# Side-chain replacements in a nanobody modelled against a VOC family protein

The target is a VOC family protein from an Anaerolineae bacterium: MALNMRIHRTNTILYCRNWSDTVAFYQHYFDFTVTYETDWFVEFRLSHDTYLSIANASHTTIESVEGQGITLSWQVADVHEARTQLQQEGLEVSKLQKKWGALLFYLHDPEGHRIELWQPLSA

The starting nanobody, numbered sequentially along its chain: QVQLVESGGGLVQTGDSLRLSCAASGRTSSINIMGWFRQAPGKERELVAAIIPHPGVEYYADFAKGRFTISRDNAKNMLYLRMSSLKPEDTAVYYCAADTKKPSKLSADDFDYWGQGTQVTVSS

Modelled complex:
Amino acid sequence: MALNMRIHRTNTILYCRNWSDTVAFYQHYFDFTVTYETDWFVEFRLSHDTYLSIANASHTTIESVEGQGITLSWQVADVHEARTQLQQEGLEVSKLQKKWGALLFYLHDPEGHRIELWQPLSA
Amino acid sequence: QVQLVESGGGLVQTGDSLRLSCAASGRTSSINIMGWFRQAPGKERELVAAIIPHPGVEYYADFAKGRFTISRDNAKNMLYLRMSSLKPEDTAVYYCAADTKKPSKLSADDFDYWGQGTQVTVSS
Repeated sequence: MALNMRIHRTNTILYCRNWSDTVAFYQHYFDFTVTYETDWFVEFRLSHDTYLSIANASHTTIESVEGQGITLSWQVADVHEARTQLQQEGLEVSKLQKKWGALLFYLHDPEGHRIELWQPLSA
Repeated sequence: QVQLVESGGGLVQTGDSLRLSCAASGRTSSINIMGWFRQAPGKERELVAAIIPHPGVEYYADFAKGRFTISRDNAKNMLYLRMSSLKPEDTAVYYCAADTKKPSKLSADDFDYWGQGTQVTVSS
């Protein structure tokens, strides 16, 4: 019998120097449900079994890498609508691009993490 | 109801290390945060370190970061504080604390459960 290492729940913890601004960014622009909240740590629910957490790096032993080497790749229902809404709210967003069978664009959170919002191209 | 019992305090010399333990009992599944506070004579209680039980995210006050390590053993309901490079300024009564409310805050006034305290004295 092979070892069963099925992942049932994920939580990506981002250690941020700009903690307050980064928490506010995800609360305001993405309307994620807050599932845990303290003075230095906030957990958001992205979807059924996926979570994103923001930890204040100034009070932990894990340092911020200022977003280097990470892309948060999130599928949404309507990339055009998402881009238009975020741009109207004043966020800097990239142009729409067609890559790898998807329509996508990029933005950055206040800590510098790149976010890719994408949808499949019509089959 | 949660009960907390500290142990491991004592008299040590500057530069020594010491490990404090805190045994939690009762309704421990309701704990949202645990922490260590300290109180020196004539001063208010101050936060040393705290930990969220899951996913185990730690917090350190500035004076503790780099010298102290908070950890826990969920199976045994134990909280630990390993203190190294101790200084006379670290002399205080150290308290284990827990809070069951949401949202959890780091002020001493917001923690509902406290141990009796254990004395740490660091001589020069």

None of these binders has been made or tested; structures and binding effects alike are predictions.

1. Does p.Tyr59Asn + p.Ser104Leu push predicted affinity up or down? Down. In the starting binder, Tyr59 of CDR2 rests against target Trp40 and His59, while Ser104 of CDR3 forms a backbone hydrogen bond with target Glu37. The variant cannot be placed reliably. Losing the aromatic surface may hurt, but either replacement could be responsible.

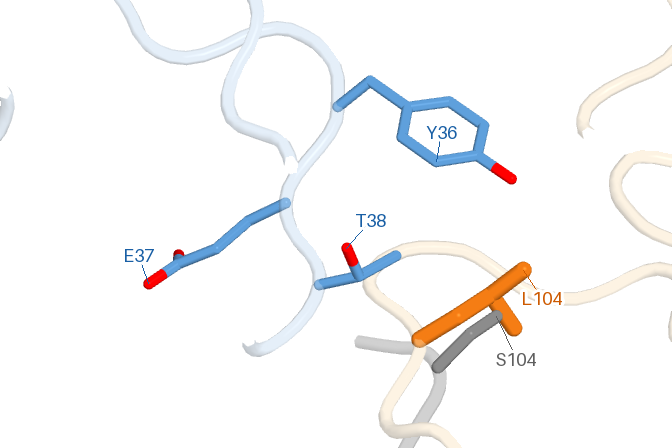
p.Ser104Leu beside target Tyr36, Glu37 and Thr38, with the old side chain gray, the new one orange and target residues blue. Only one of the repeated predictions is pictured each time, with dashes for its possible hydrogen bonds; the text counts only contacts that most of the models share.

2. Is p.Asn32Pro + p.Ala50Gly a predicted improvement on the working design? No, a step backward. Binder Asn32 in CDR1 makes a backbone hydrogen bond to target Tyr36, and Ala50 in CDR2 grazes target Trp40. No dependable pose emerges. Proline restricts the backbone and glycine loosens it, so either might disturb the loops.

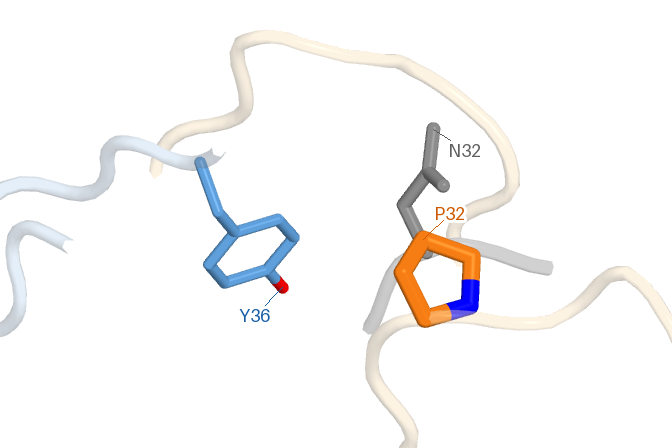
p.Asn32Pro near target Tyr36.

3. If the binder carries p.Val57Pro + p.Ser107Thr, is binding expected to strengthen? Yes. Binder Val57 in CDR2 packs against target Phe41; Pro57 also reaches target Tyr15, Ala55 and Thr60, and its backbone hydrogen-bonds to Trp40. The compact ring seems to suit this aromatic patch, while CDR3 position 107 makes no lasting contact either way. Binder His54 gains target Tyr36 and Glu43 as binder Pro55 loses its packing. Both replacements enter the working design.

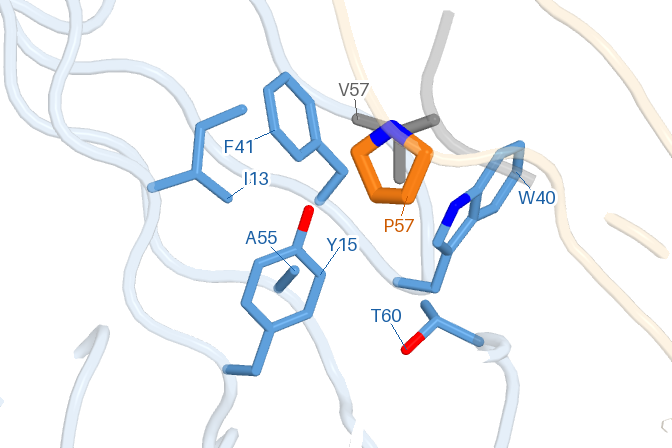
p.Val57Pro among target Tyr15, Trp40, Phe41, Ala55 and Thr60.

4. Which way does p.Ala50Ile + p.Pro55Ser move computed affinity? Sharply down. Binder Ala50 now sits against target Trp40, and Pro55 just brushes target Phe41. The variant has no trustworthy pose. Isoleucine may crowd the tryptophan, or serine may relax a CDR2 turn that proline holds in shape.

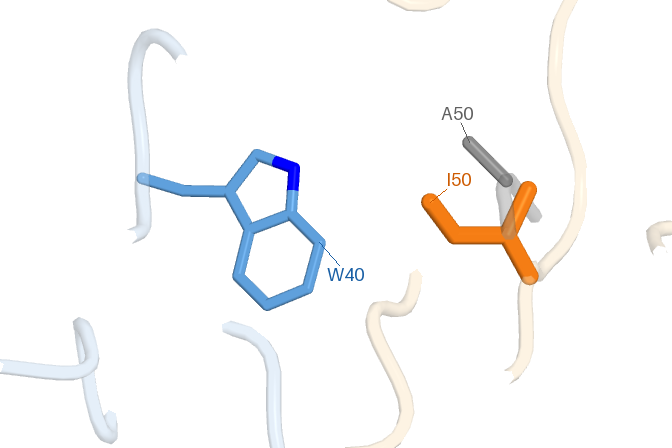
p.Ala50Ile beside target Trp40.

5. Does p.His54Tyr + p.Leu106Phe improve on the working design in the model? No, it falls behind. Binder His54 packs against target Tyr36 and hydrogen-bonds to Glu43. In CDR3, Leu106 lies against target Asp39 and Trp40, with a backbone hydrogen bond to the former. The variant's placement is uncertain, so contacts cannot explain the decline.

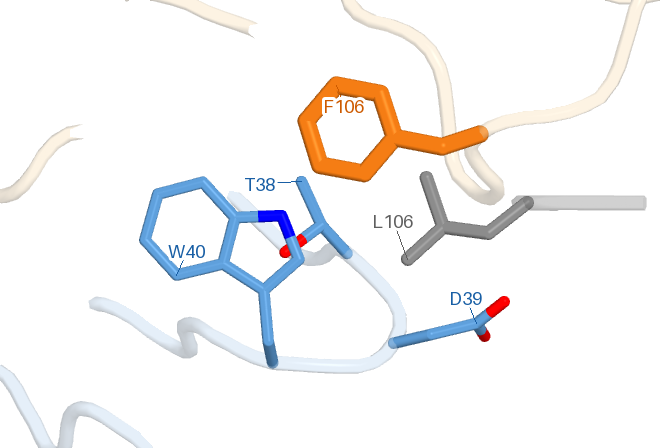
p.Leu106Phe near target Thr38, Asp39 and Trp40.

6. With p.Pro53Phe + p.His54Tyr, does predicted binding get stronger? Yes, it does. Binder Tyr54 retains histidine's contacts with target Tyr36 and Glu43 and adds packing against Glu43, plausibly because its larger ring covers more surface while its hydroxyl can bond to the carboxylate. Binder Pro53 only skims target Tyr36, and Phe53 has no stable contact, though it could reshape CDR2. Binder Asn32 loses its hydrogen bond. Both replacements carry forward.

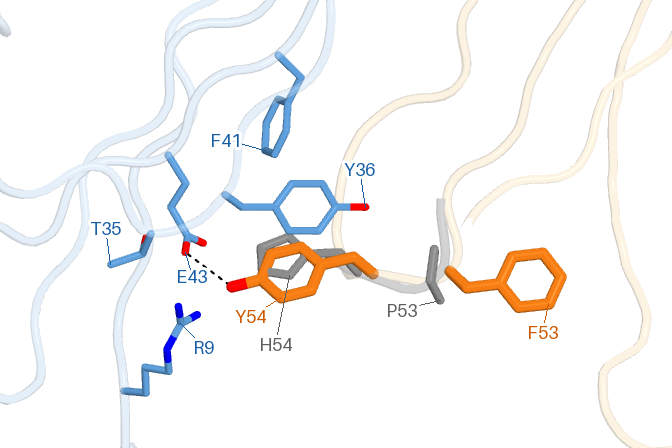
p.Pro53Phe + p.His54Tyr near target Tyr36, Phe41 and Glu43.

7. Does p.Leu106Phe + p.Ala108Val raise or lower modelled affinity? It lowers it greatly. Binder Leu106 contacts target Asp39 and Trp40, whereas Ala108 has no regular partner. No convincing pose results. The added bulk may not fit CDR3 as it stands, but there are no new contacts to confirm this.

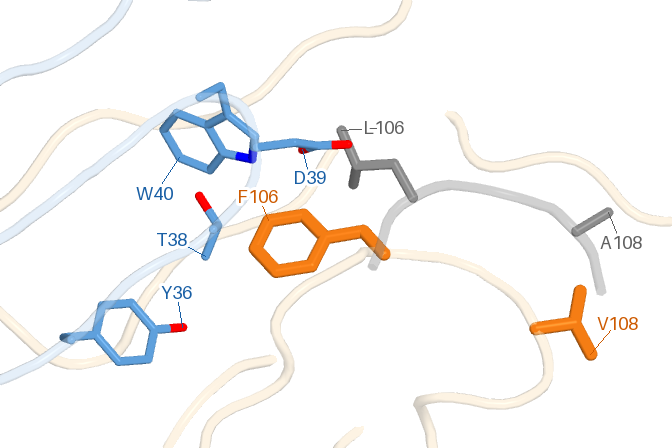
p.Leu106Phe + p.Ala108Val near target Thr38, Asp39 and Trp40.

8. Is p.Pro55Ile + p.Ser104Ala a computed improvement? No, a large step backward. Binder Ile55 packs against target Tyr36 and Phe41, more than proline manages, but binder Tyr54 loses its hold on target Tyr36 and Glu43. Position 104 touches the target only lightly as either serine or alanine. Isoleucine may be displacing a more useful neighbour.

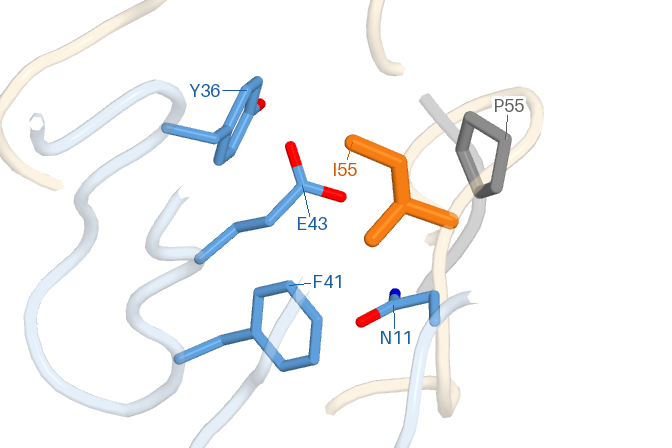
p.Pro55Ile near target Tyr36, Phe41 and Glu43.

9. Would p.Pro57Gln + p.Lys105Met strengthen predicted binding? No, it weakens considerably. Binder Pro57 nestles against target Tyr15, Phe41 and Thr60, and Lys105 in CDR3 grazes target Asp39. The variant lacks a reliable pose. Flexible, polar glutamine may fit the aromatic patch poorly, and methionine removes a positive charge beside an acidic stretch.

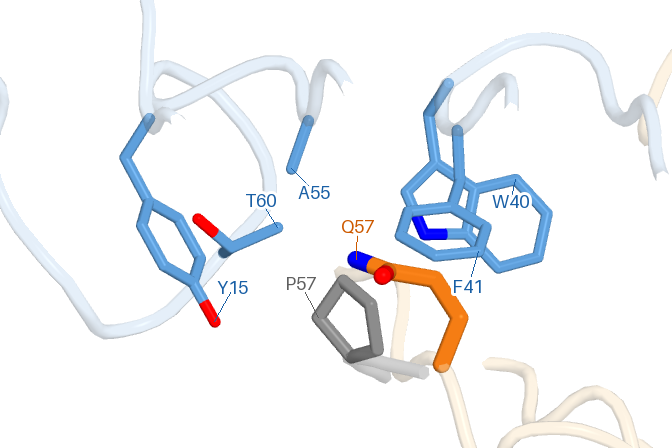
p.Pro57Gln near target Tyr15, Trp40, Phe41 and Thr60, with the variant laid onto the earlier design's pose.

10. Does p.Glu58Asp + p.Pro103Arg + p.Leu106Phe + p.Ala108Val send predicted affinity up or down? Up, by a wide margin. Where binder Leu106 has a backbone bond to target Asp39, Phe106 pairs backbone to backbone with both Glu37 and Asp39, and packs against Thr38 and Trp40. Previously uninvolved, binder position 108 now makes a backbone hydrogen bond to target Asp39, and binder Lys105 gains a salt bridge with target Glu37. Binder Asp58 touches the target as lightly as glutamate does, and Arg103 loses proline's faint contact. Yet these two are the only differences from round 7, so one or both apparently enable the new arrangement, perhaps by freeing CDR3 from proline's constraint. All four join the working design.

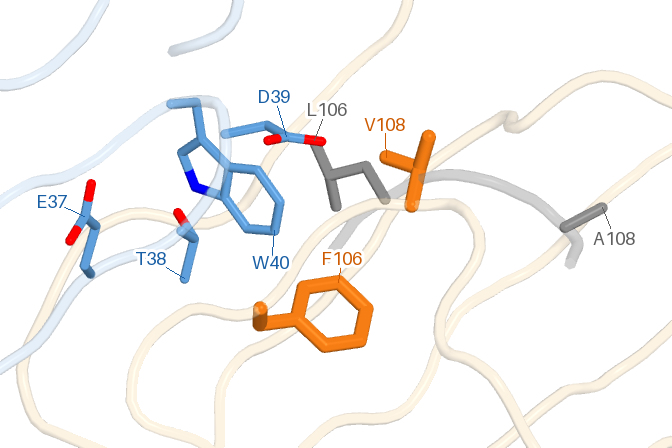
p.Leu106Phe + p.Ala108Val along target Glu37, Thr38, Asp39 and Trp40, with the old binder laid onto the new pose.

11. Is p.Ala50Ile + p.Gly56Leu expected to beat the working design? No, it falls far short. Binder Ile50 contacts target Trp40 as alanine does, and Leu56 packs against target Tyr36 and Phe41, where glycine merely brushes Phe41. However, binder Ile33 leaves target Trp40, Lys105 loses its salt bridge, and Phe106 loses its backbone bond to target Asp39. Extra bulk in CDR2 may unseat the other loops.

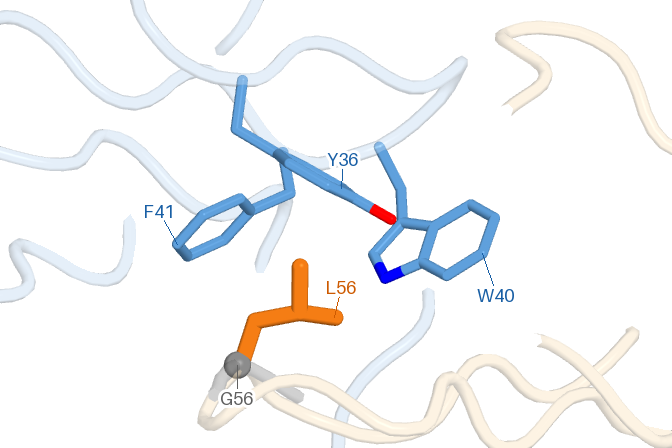
p.Gly56Leu near target Tyr36, Trp40 and Phe41.

12. If the binder carries p.Tyr54Leu + p.Tyr59Asn, does modelled binding tighten? No, it weakens markedly, leaving no credible pose. Leucine cannot reproduce binder Tyr54's side-chain hydrogen bond to target Glu43, and asparagine lacks the ring that binder Tyr59 lays against target Trp40 and His59. Either loss could matter.

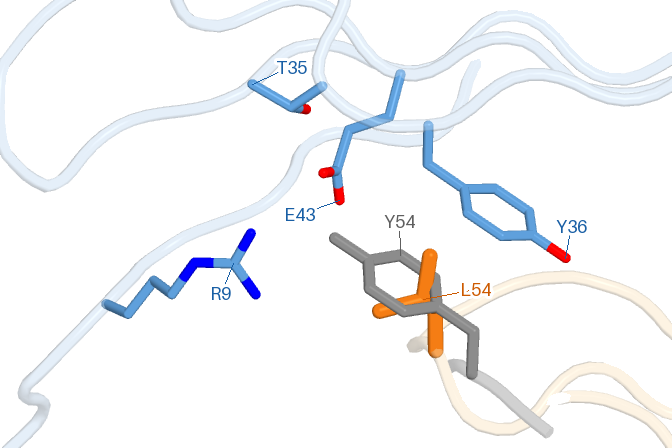
p.Tyr54Leu near target Tyr36 and Glu43.

13. Which direction does computed affinity take with p.Asp58Glu + p.Phe106Leu? Steeply down. These replacements partly undo round 10, and the pose becomes uncertain. Binder Asp58 only skims the target, whereas Phe106 is closely engaged from target Glu37 to Trp40. That makes the lost ring the likelier cause, though neither change is isolated.

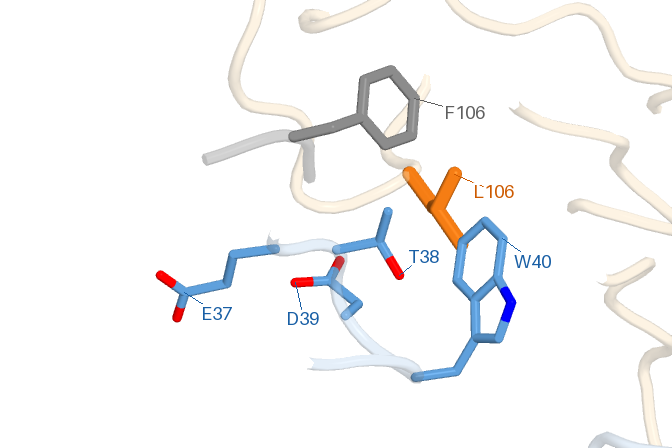
p.Phe106Leu along target Glu37, Thr38, Asp39 and Trp40, with the variant laid onto the earlier design's pose.

14. Is p.Ile52Leu + p.Tyr54Ser a predicted improvement? No, a step back. Binder Ile52 in CDR2 spans target Tyr36 and Trp40, but Leu52 keeps only Trp40. Binder Ser54 seems too short to reach tyrosine's partners, target Tyr36 and Glu43. Binder Ser104 regains its backbone bond to target Glu37, while Ile33, Pro57 and Phe106 lose contacts.

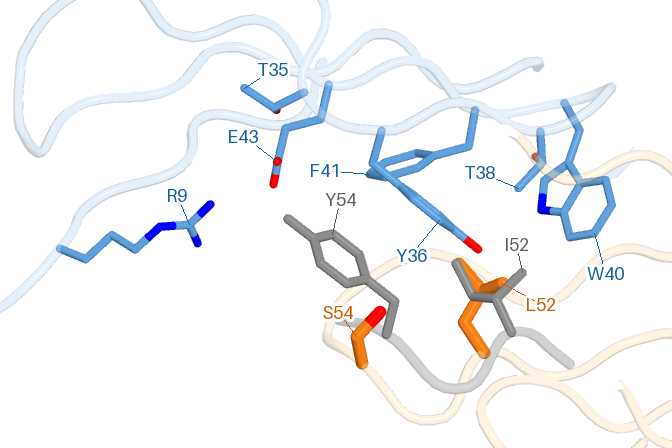
p.Ile52Leu + p.Tyr54Ser near target Tyr36, Trp40 and Glu43.

15. Is binding expected to strengthen with p.Tyr54Arg + p.Gly56Asp? No, it weakens greatly, and the binder cannot be placed with confidence. Binder Arg54 could in principle pair with target Glu43, but it gives up the ring that lies against target Tyr36. Replacing binder Gly56 with aspartate may strain the turn or put a charge against target Phe41.

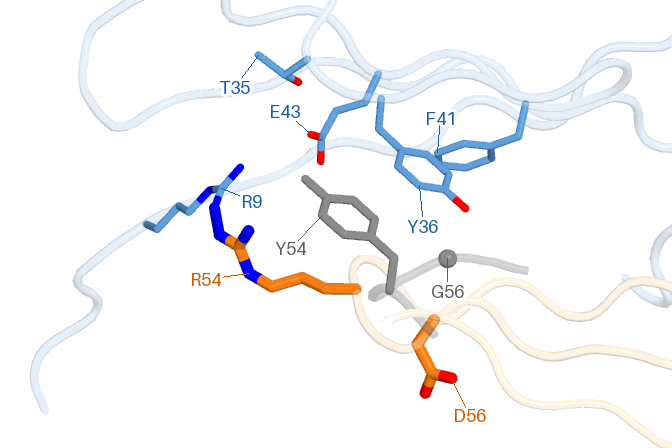
p.Tyr54Arg + p.Gly56Asp near target Tyr36, Phe41 and Glu43.

The best design overall comes from round 10, with a confidently modelled interface and much stronger predicted binding than the starting nanobody: QVQLVESGGGLVQTGDSLRLSCAASGRTSSINIMGWFRQAPGKERELVAAIIFYPGPDYYADFAKGRFTISRDNAKNMLYLRMSSLKPEDTAVYYCAADTKKRSKFTVDDFDYWGQGTQVTVSS

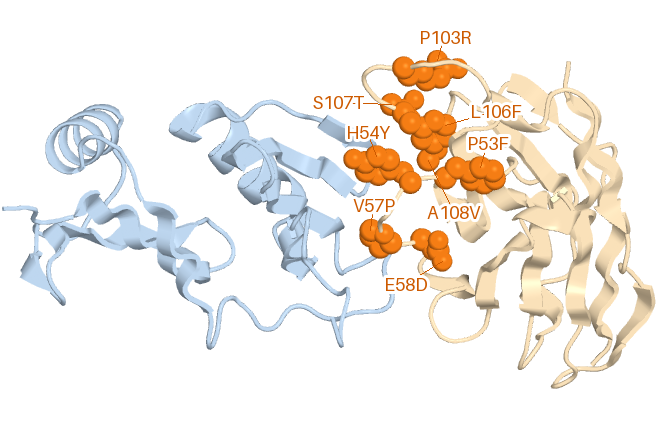
The final complex, with the target pale blue, the binder pale orange and side chains that differ from the start as orange spheres.

What does this target want from a binder? The predictions favor close-fitting hydrophobic and aromatic side chains around target Trp40, supplied by binder Ile33, Ala50, Ile52, Tyr59 and Phe106. They favor a ring that can hydrogen-bond at binder position 54, facing target Tyr36 and Glu43, and compact proline at 57, against target Tyr15 and Phe41. CDR3 does best with its backbone bonded along target Glu37 to Asp39 and a positive Lys105 beside Glu37, an arrangement seen when Phe106 and Val108 accompany Asp58 and Arg103. In the binder's framework, Tyr60 bonds to target His59, and Lys65 forms a salt bridge with target Glu63.

The predictions argue against enlarging binder Ala50 or Gly56, replacing Pro55 or Pro57, and removing the rings at 54, 59 or 106. Since every replacement is tried in combination, these cautions are inferences. A new contact is worth having when the surrounding ones survive, and a replacement that fares poorly in one setting can fare well in another.